The target is a sensor histidine kinase from Flavobacterium.

Target sequence: NSRKIAHGLLPPVLDKFGLHAGVEELCLEFNSSKLMSVNYENHVSFDILDNDRHLHVFRILQELMNNSLRHGKATVISILFENDKDGKICYYSDNGIGFDLTKYKNQKGLGMKNIESRVAFLKGTIAMNSSINNGISVVFNF

Starting minibinder sequence: MSELRKRIFEKFKSFFEKIDPENILVIGSDGNPPGEDPESYLAGFKEFVEENLKEDEEEEKKKKKQ

Predicted complex (target, then binder):
């Protein structure tokens, strides 16, 4: 029943235990499919009082992971949270088929409009690199 | 550093070393793509990755000298 919680509401684990625990649960869900492996490492202490911002990070990761599974045919996803002097950073990569970014810049496919809106809310910068057969690499700060 | 962290940093170092307009999308905090210089938007990310890889390489050299 926890999977029926609306996308606009805080996931229970994130709400109660913060972003790290929320992402661990998300990674476990994708790992349980047996179609891919998600590697996750976290170097950030996330404050529960910032969960309104952390929900946006969670939703960005959720969208990226769905894209890797459904469109990228990826078998490995890697996620890393880091602290830097100017904020927190998320590194995301997959080993999928990638895509031609020139085709998607004007069409906002693969949930890019949602990702852009959330990064703007976070006041961050997001950078993506991909080409055919090179997977996708994404970095953003928040 | 861990092997996962090192592999991620090495992949992103390669990403930042070759900025190809056909293979990159950057969106700044104002919701707009960079105008003339995407590298200025990426400078902080690049510096962080390079510093961490350099520190790891120096730590490995110290271990081998002991």
């Amino acid at each position: 029943n926890s999977r029926k919680i609306a996308h606009g509401l805080l996931p229970p684990v994130l709400d109660k235990f913060g972003l790290h625990a929320g992402v661990e649960e998300l990674c476990l869900e994708f790992n349980s499919s047996k179609l891919m492996s998600v590697n996750y490492e976290n170097h950030v202490s996330f404050d529960i009082l910032d969960n309104d911002r952390h929900l946006h990070v969670f939703r960005i990761l959720q969208e990226l992971m769905n894209n890797s599974l459904r469109h990228g045919k990826a078998t490995v996803i890697s996620i890393l949270f880091e602290n830097d002097k100017d904020g927190k950073i998320c590194y995301y990569s997959d080993n999928g088929i990638g895509f031609d970014l020139t085709k998607y810049k004007n069409q906002k496919g693969l949930g890019m409009k949602n990702i852009e809106s959330r990064v703007a809310f976070l006041k961050g910068t997001i950078a993506m690199n991909s080409s055919i057969n090179n997977g996708i690499s994404v970095v953003f700060n928040f | 550093m861990s092997e996962l962290r090192k592999r991620i940093f090495e992949k992103f170092k390669s990403f930042f070393e070759k900025i190809d307009p056909e293979n990159i999308l950057v969106i700044g905090s104002d919701g707009n793509p960079p105008g003339e210089d995407p590298e200025s938007y990426l400078a902080g990310f690049k510096e962080f990755v390079e510093e961490n890889l350099k520190e790891d390489e120096e730590e490995e050299k110290k271990k081998k000298k002991q």

None of these binders has been made or tested, so all structures and binding effects are computed predictions.

## Variant 1: G28->Q

The binder's loop residue G28 only grazes target G124 and T125. Is the G28->Q variant a poorer binder than the starting design?

Prediction: Yes, a poorer binder. The glutamine rests against target T125, and binder I27 gains contact with target I126. These gains don't explain the setback; the loop may need glycine's flexibility.

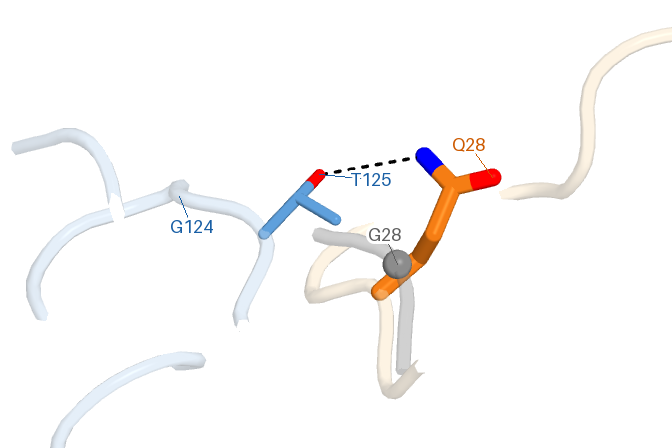
G28->Q beside target G124 and T125, with the old side chain gray, the new one orange and target residues blue. Throughout, dashed lines are the polar contacts of just the one model drawn; only those that persist from model to model count as bonds in the text.

## Variant 2: I24->L and L25->I

In the binder's strand, the I24 backbone hydrogen-bonds to target K105, while L25 touches K105 and pairs with the backbone of target M128. What do I24->L and L25->I do to binding?

Prediction: They enhance it, and this variant becomes the running best. Both hydrogen bonds persist, I25 also reaches target L101 and Y104, and binder I27 meets target I126. The reshaped side chains may fit more snugly, though neither mutation can be credited alone.

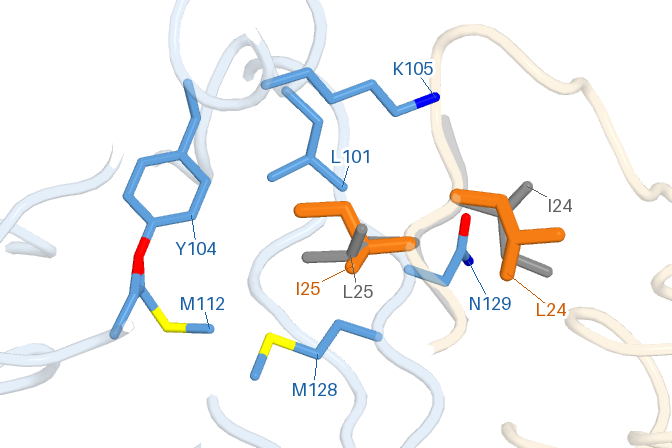
I24->L and L25->I with target L101, Y104, K105 and M128.

## Variant 3: F45->K and F48->E

In the binder's second helix, F45 lies against target I89, V139, F140 and N141, and F48 against E82, D84 and I89. Do F45->K and F48->E weaken binding?

Prediction: Yes, they do. K45 forms salt bridges with target D84 and D86. E48 hydrogen-bonds to the target K85 backbone but sits near the like charge of D84. The polar contacts probably cannot make up for lost hydrophobic packing.

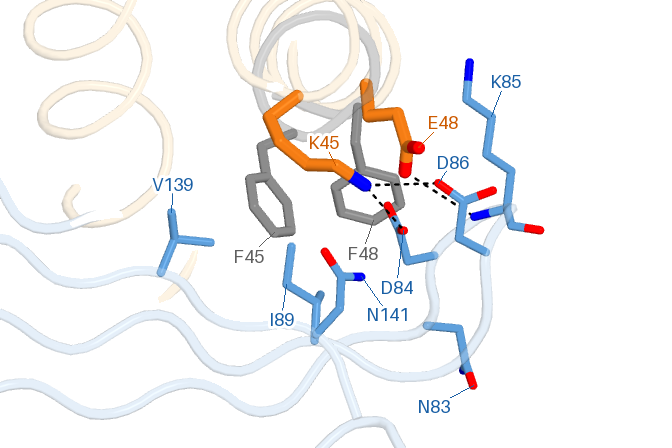
F45->K and F48->E with target D84, K85, D86, I89 and V139.

## Variant 4: F12->Y

F12, in the binder's first helix, nestles among target Y91, Y92, S137, V138 and V139. Is the F12->Y variant a poorer binder than the running best?

Prediction: Yes, far poorer. No reliable bound structure emerges. One possible reason is that the added hydroxyl finds neither room nor a hydrogen-bond partner.

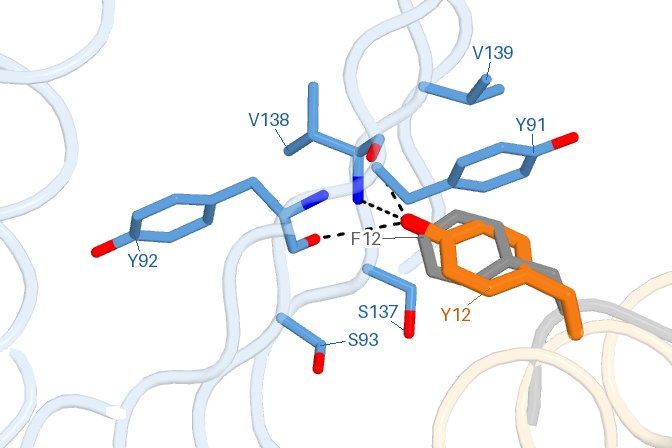
F12->Y with target Y91, Y92 and S137 to V139.

## Variant 5: F48->A

Binder F48 touches target E82, D84 and I89. What does F48->A do to binding?

Prediction: It leaves binding about the same, and the running best keeps F48. Alanine hardly reaches the target, and binder F12 loses contact with target Y92. The ring at 48 seems to add little on this partly acidic surface.

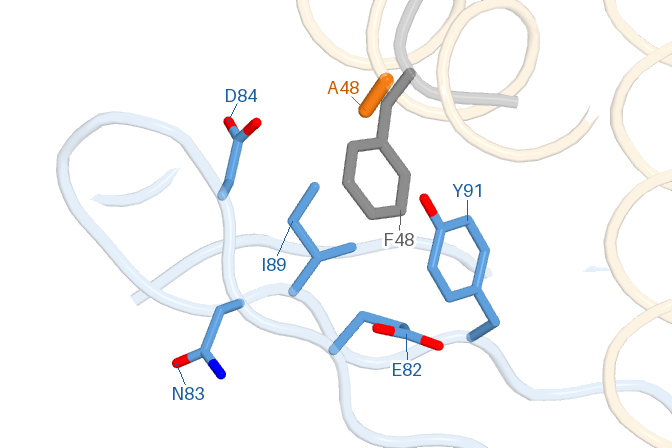
F48->A with target E82, D84 and I89.

## Variant 6: L4->F

L4, early in the binder's first helix, rests on target N39 and Y40. Does L4->F weaken binding?

Prediction: No, binding looks unaffected, and L4 stays. The ring touches target N39, E41, S78 and I79, while contacts with target Y40, Y92 and Y104 disappear. Gains and losses may cancel.

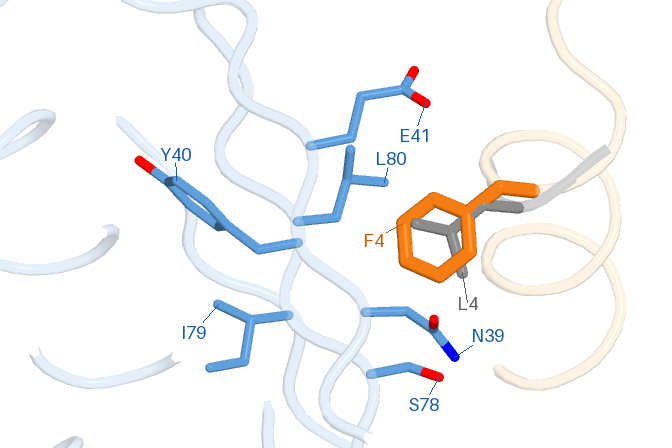
L4->F with target N39, E41, S78 and I79.

## Variant 7: L4->M

Flexible methionine replaces the same binder leucine, beside target N39 and Y40. Is the L4->M variant a poorer binder than the running best?

Prediction: No, an equivalent binder, and it is not carried forward. Methionine keeps both contacts and adds target E41, S78 and I79, suggesting that extra coverage of this rather polar patch is worth little.

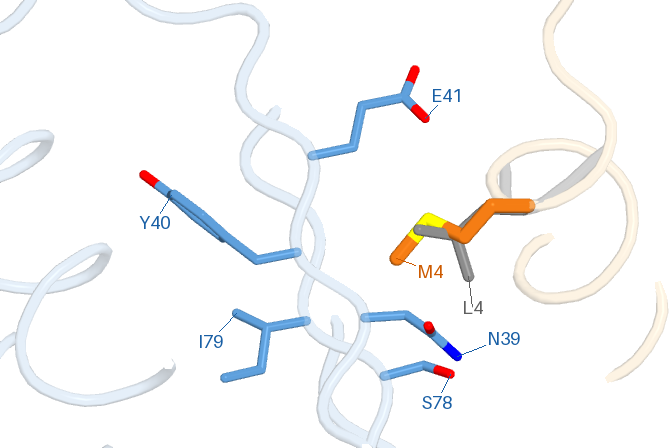
L4->M with target N39 to E41, S78 and I79.

## Variant 8: F15->L

F15, in the binder's first helix, covers target A127, N129 and S137. How does F15->L affect binding?

Prediction: It impairs binding. Leucine retains only target N129, and contacts with target Y92 and Y104 are lost elsewhere. A broad, flat ring probably spans these strands better than a shorter, branched side chain.

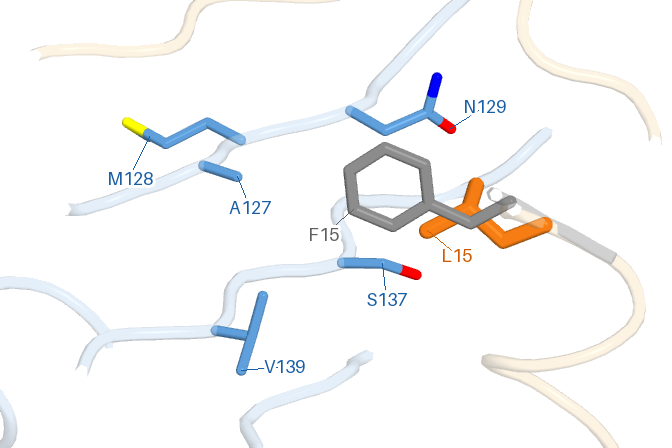
F15->L with target A127, N129 and S137.

## Variant 9: F12->W

Binder F12 bridges target Y91 and Y92 on one strand and S137 to V139 on another. Does F12->W weaken binding?

Prediction: Yes, it does. Tryptophan trades target Y91 and Y92 for A127 and N129, and binder F9 loses target L80 and E82. The larger ring may unsettle the helix. Together with the tyrosine result, this suggests a site closely fitted to phenylalanine.

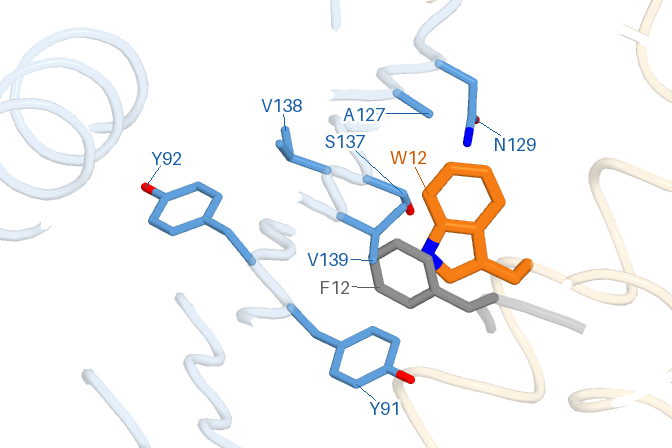
F12->W with target Y91, Y92, A127, N129 and V139.

## Variant 10: R7->A and F15->G

In the binder's first helix, R7 has no lasting target contact, while F15 meets target A127, N129 and S137. Is the variant with R7->A and F15->G a poorer binder than the running best?

Prediction: Yes, much poorer. The binder cannot be placed with confidence. Glycine removes the ring and may destabilize the helix, although a contribution from R7->A cannot be excluded.

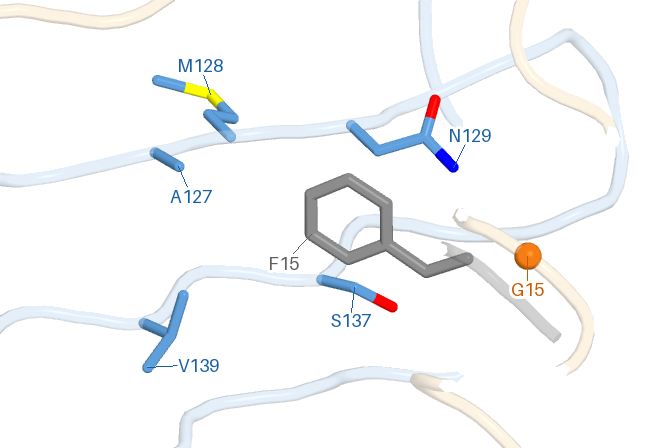
F15->G with target A127, N129 and S137.

## Variant 11: I19->Y

The binder's loop residue I19 makes no consistent contact with the target. What does I19->Y do to binding?

Prediction: It enhances binding, and Y19 joins L24 and I25 in the running best. Tyrosine lies against target N129. Binder N23 gains hydrogen bonds to the backbones of target F99 and L101, while some contacts go, including the bond from binder P21 to target K105. The benefit may come from both the ring's reach and a resettled loop.

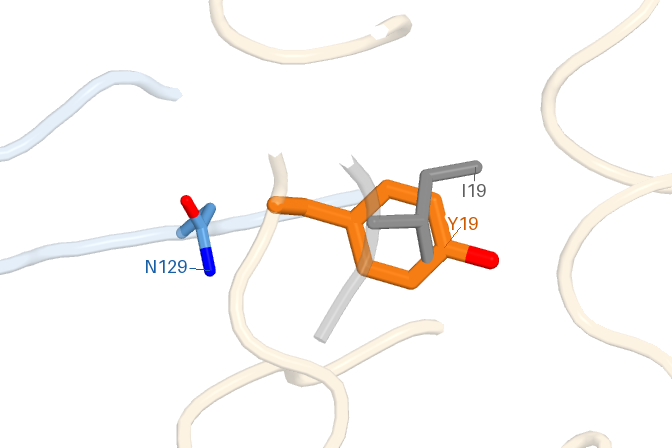
I19->Y with target N129.

## Variant 12: L4->F

With Y19 in place, binder L4 still touches target N39 and Y40. Does L4->F weaken binding in this setting?

Prediction: No, binding looks unchanged, so L4 remains. The ring again meets target N39, E41, S78 and I79, which supports the idea of a tolerant position.

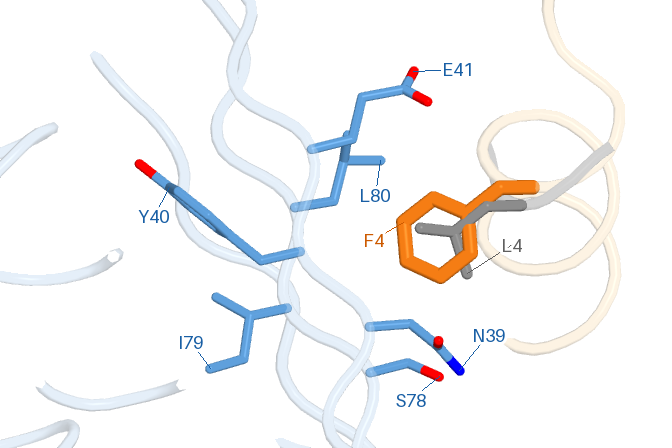
L4->F with target N39, E41, S78 and I79.

## Variant 13: P21->E

The binder's loop residue P21 just brushes target K105. Is the P21->E variant a poorer binder than the running best?

Prediction: No, a comparable one, and P21 is retained. Glutamate also only skims target K105, forming no salt bridge, which may be why the opposite charge brings no benefit.

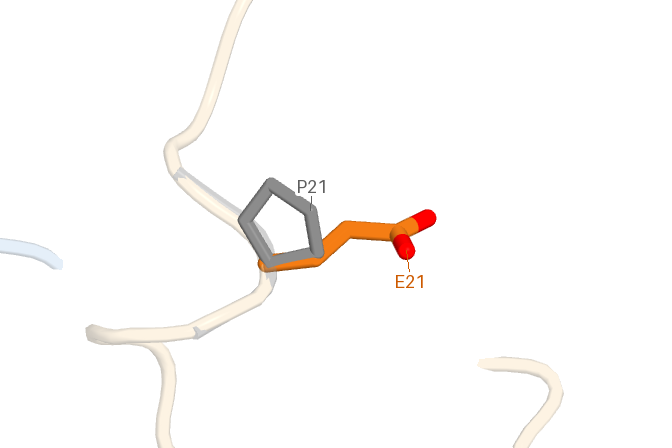
P21->E, with no target residue near enough to draw.

## Variant 14: L4->F and N52->L

Binder L4 contacts target N39 and Y40, whereas N52, in the binder's second helix, has no regular target partner. What do L4->F and N52->L do to binding?

Prediction: They impair it severely. F4 touches target N39 to E41 and S78, L52 remains unengaged, and binder N23 loses its bond to target F99. Because L4->F alone is tolerated, suspicion falls on N52->L.

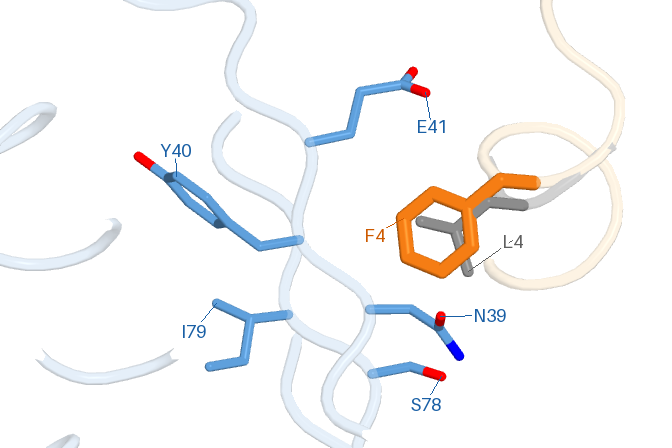
L4->F with target N39 to E41 and S78.

## Variant 15: F15->M and F45->W

Binder F15 now covers target A127, M128, N129 and S137, and binder F45 meets target I89, T125 and V139 to N141. Do F15->M and F45->W weaken binding?

Prediction: Yes, they do. M15 loses target S137, W45 loses target F140, and binder Y19 parts from target N129. Both replacements are hydrophobic, so shape probably matters, but their effects cannot be separated.

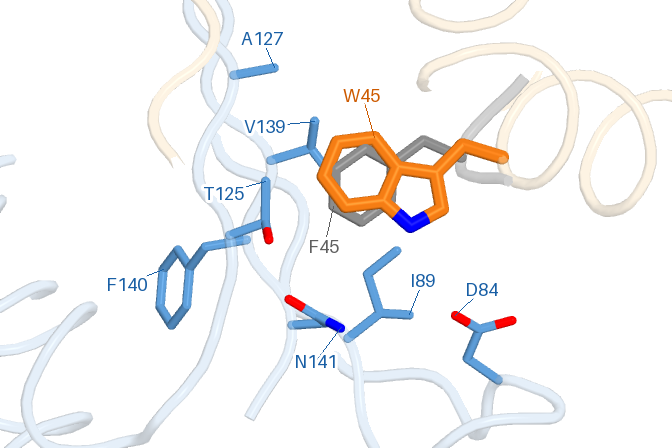
F45->W with target I89, T125 and V139 to N141.

## Variant 16: N52->L

Binder N52 has no persistent target contact. Is the variant with N52->L alone a poorer binder than the running best?

Prediction: Yes, far poorer. Leucine finds no target partner either, yet binder F12, Y19 and N23 lose contacts with target Y92, N129 and F99, respectively, while hydrogen bonds form elsewhere. The contacts don't explain so large an effect; N52 may support the binder's own structure.

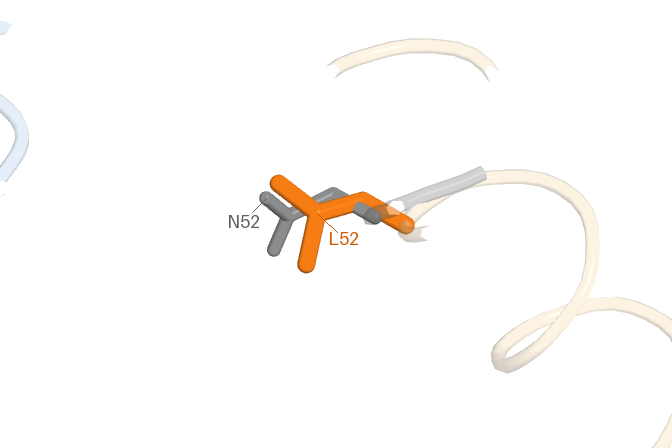
N52->L, with no target residue near enough to draw.

## Variant 17: I25->L and F48->T

Binder I25 touches target L101 and K105 and pairs with the M128 backbone. Binder F48 lies against target E82 to D84, I89 and Y91. How do I25->L and F48->T affect binding?

Prediction: They impair it greatly, leaving no dependable model of the complex. Restoring leucine may loosen the strand's fit, and beta-branched threonine may disturb the helix where alanine does not. Neither cause is isolated.

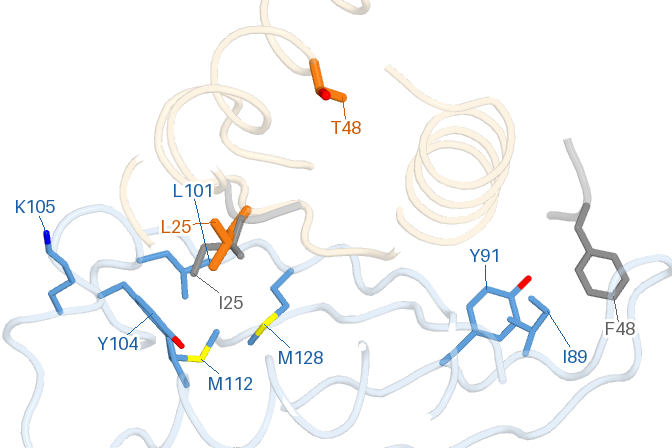
I25->L and F48->T with target I89, Y91, L101, K105 and M128.

## The final design

The best design overall carries I24->L, L25->I and I19->Y. It is predicted to bind better than the starting design, with a confidently modelled interface.

Final sequence: MSELRKRIFEKFKSFFEKYDPENLIVIGSDGNPPGEDPESYLAGFKEFVEENLKEDEEEEKKKKKQ

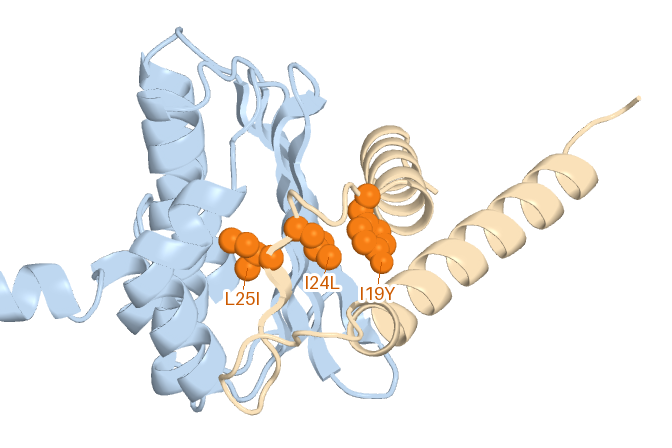
The final complex, with the target pale blue, the binder pale orange and the mutated side chains as orange spheres.

## What this target wants

The predictions favor hydrophobic side chains laid across the target's strands. Binder I8 and F9 cover target L80 and Y91, and phenylalanine is the best residue tried at binder positions 12 and 15. Binder F45, over target I89 and V139, also looks worth keeping, though it is only changed alongside other mutations.

They also favor a binder strand paired with the backbones of target I126 and M128, carrying L24 and I25 together, and a tyrosine at binder position 19 that reaches target N129. Binder position 4 tolerates phenylalanine or methionine, 21 glutamate and 48 alanine, all without predicted gain.

In the binder, the predictions argue against larger rings at 12, smaller side chains at 15, charges at 45 and 48 together, and I25->L combined with F48->T. They also disfavor G28->Q and N52->L, even though the original residues have little or no contact with the target.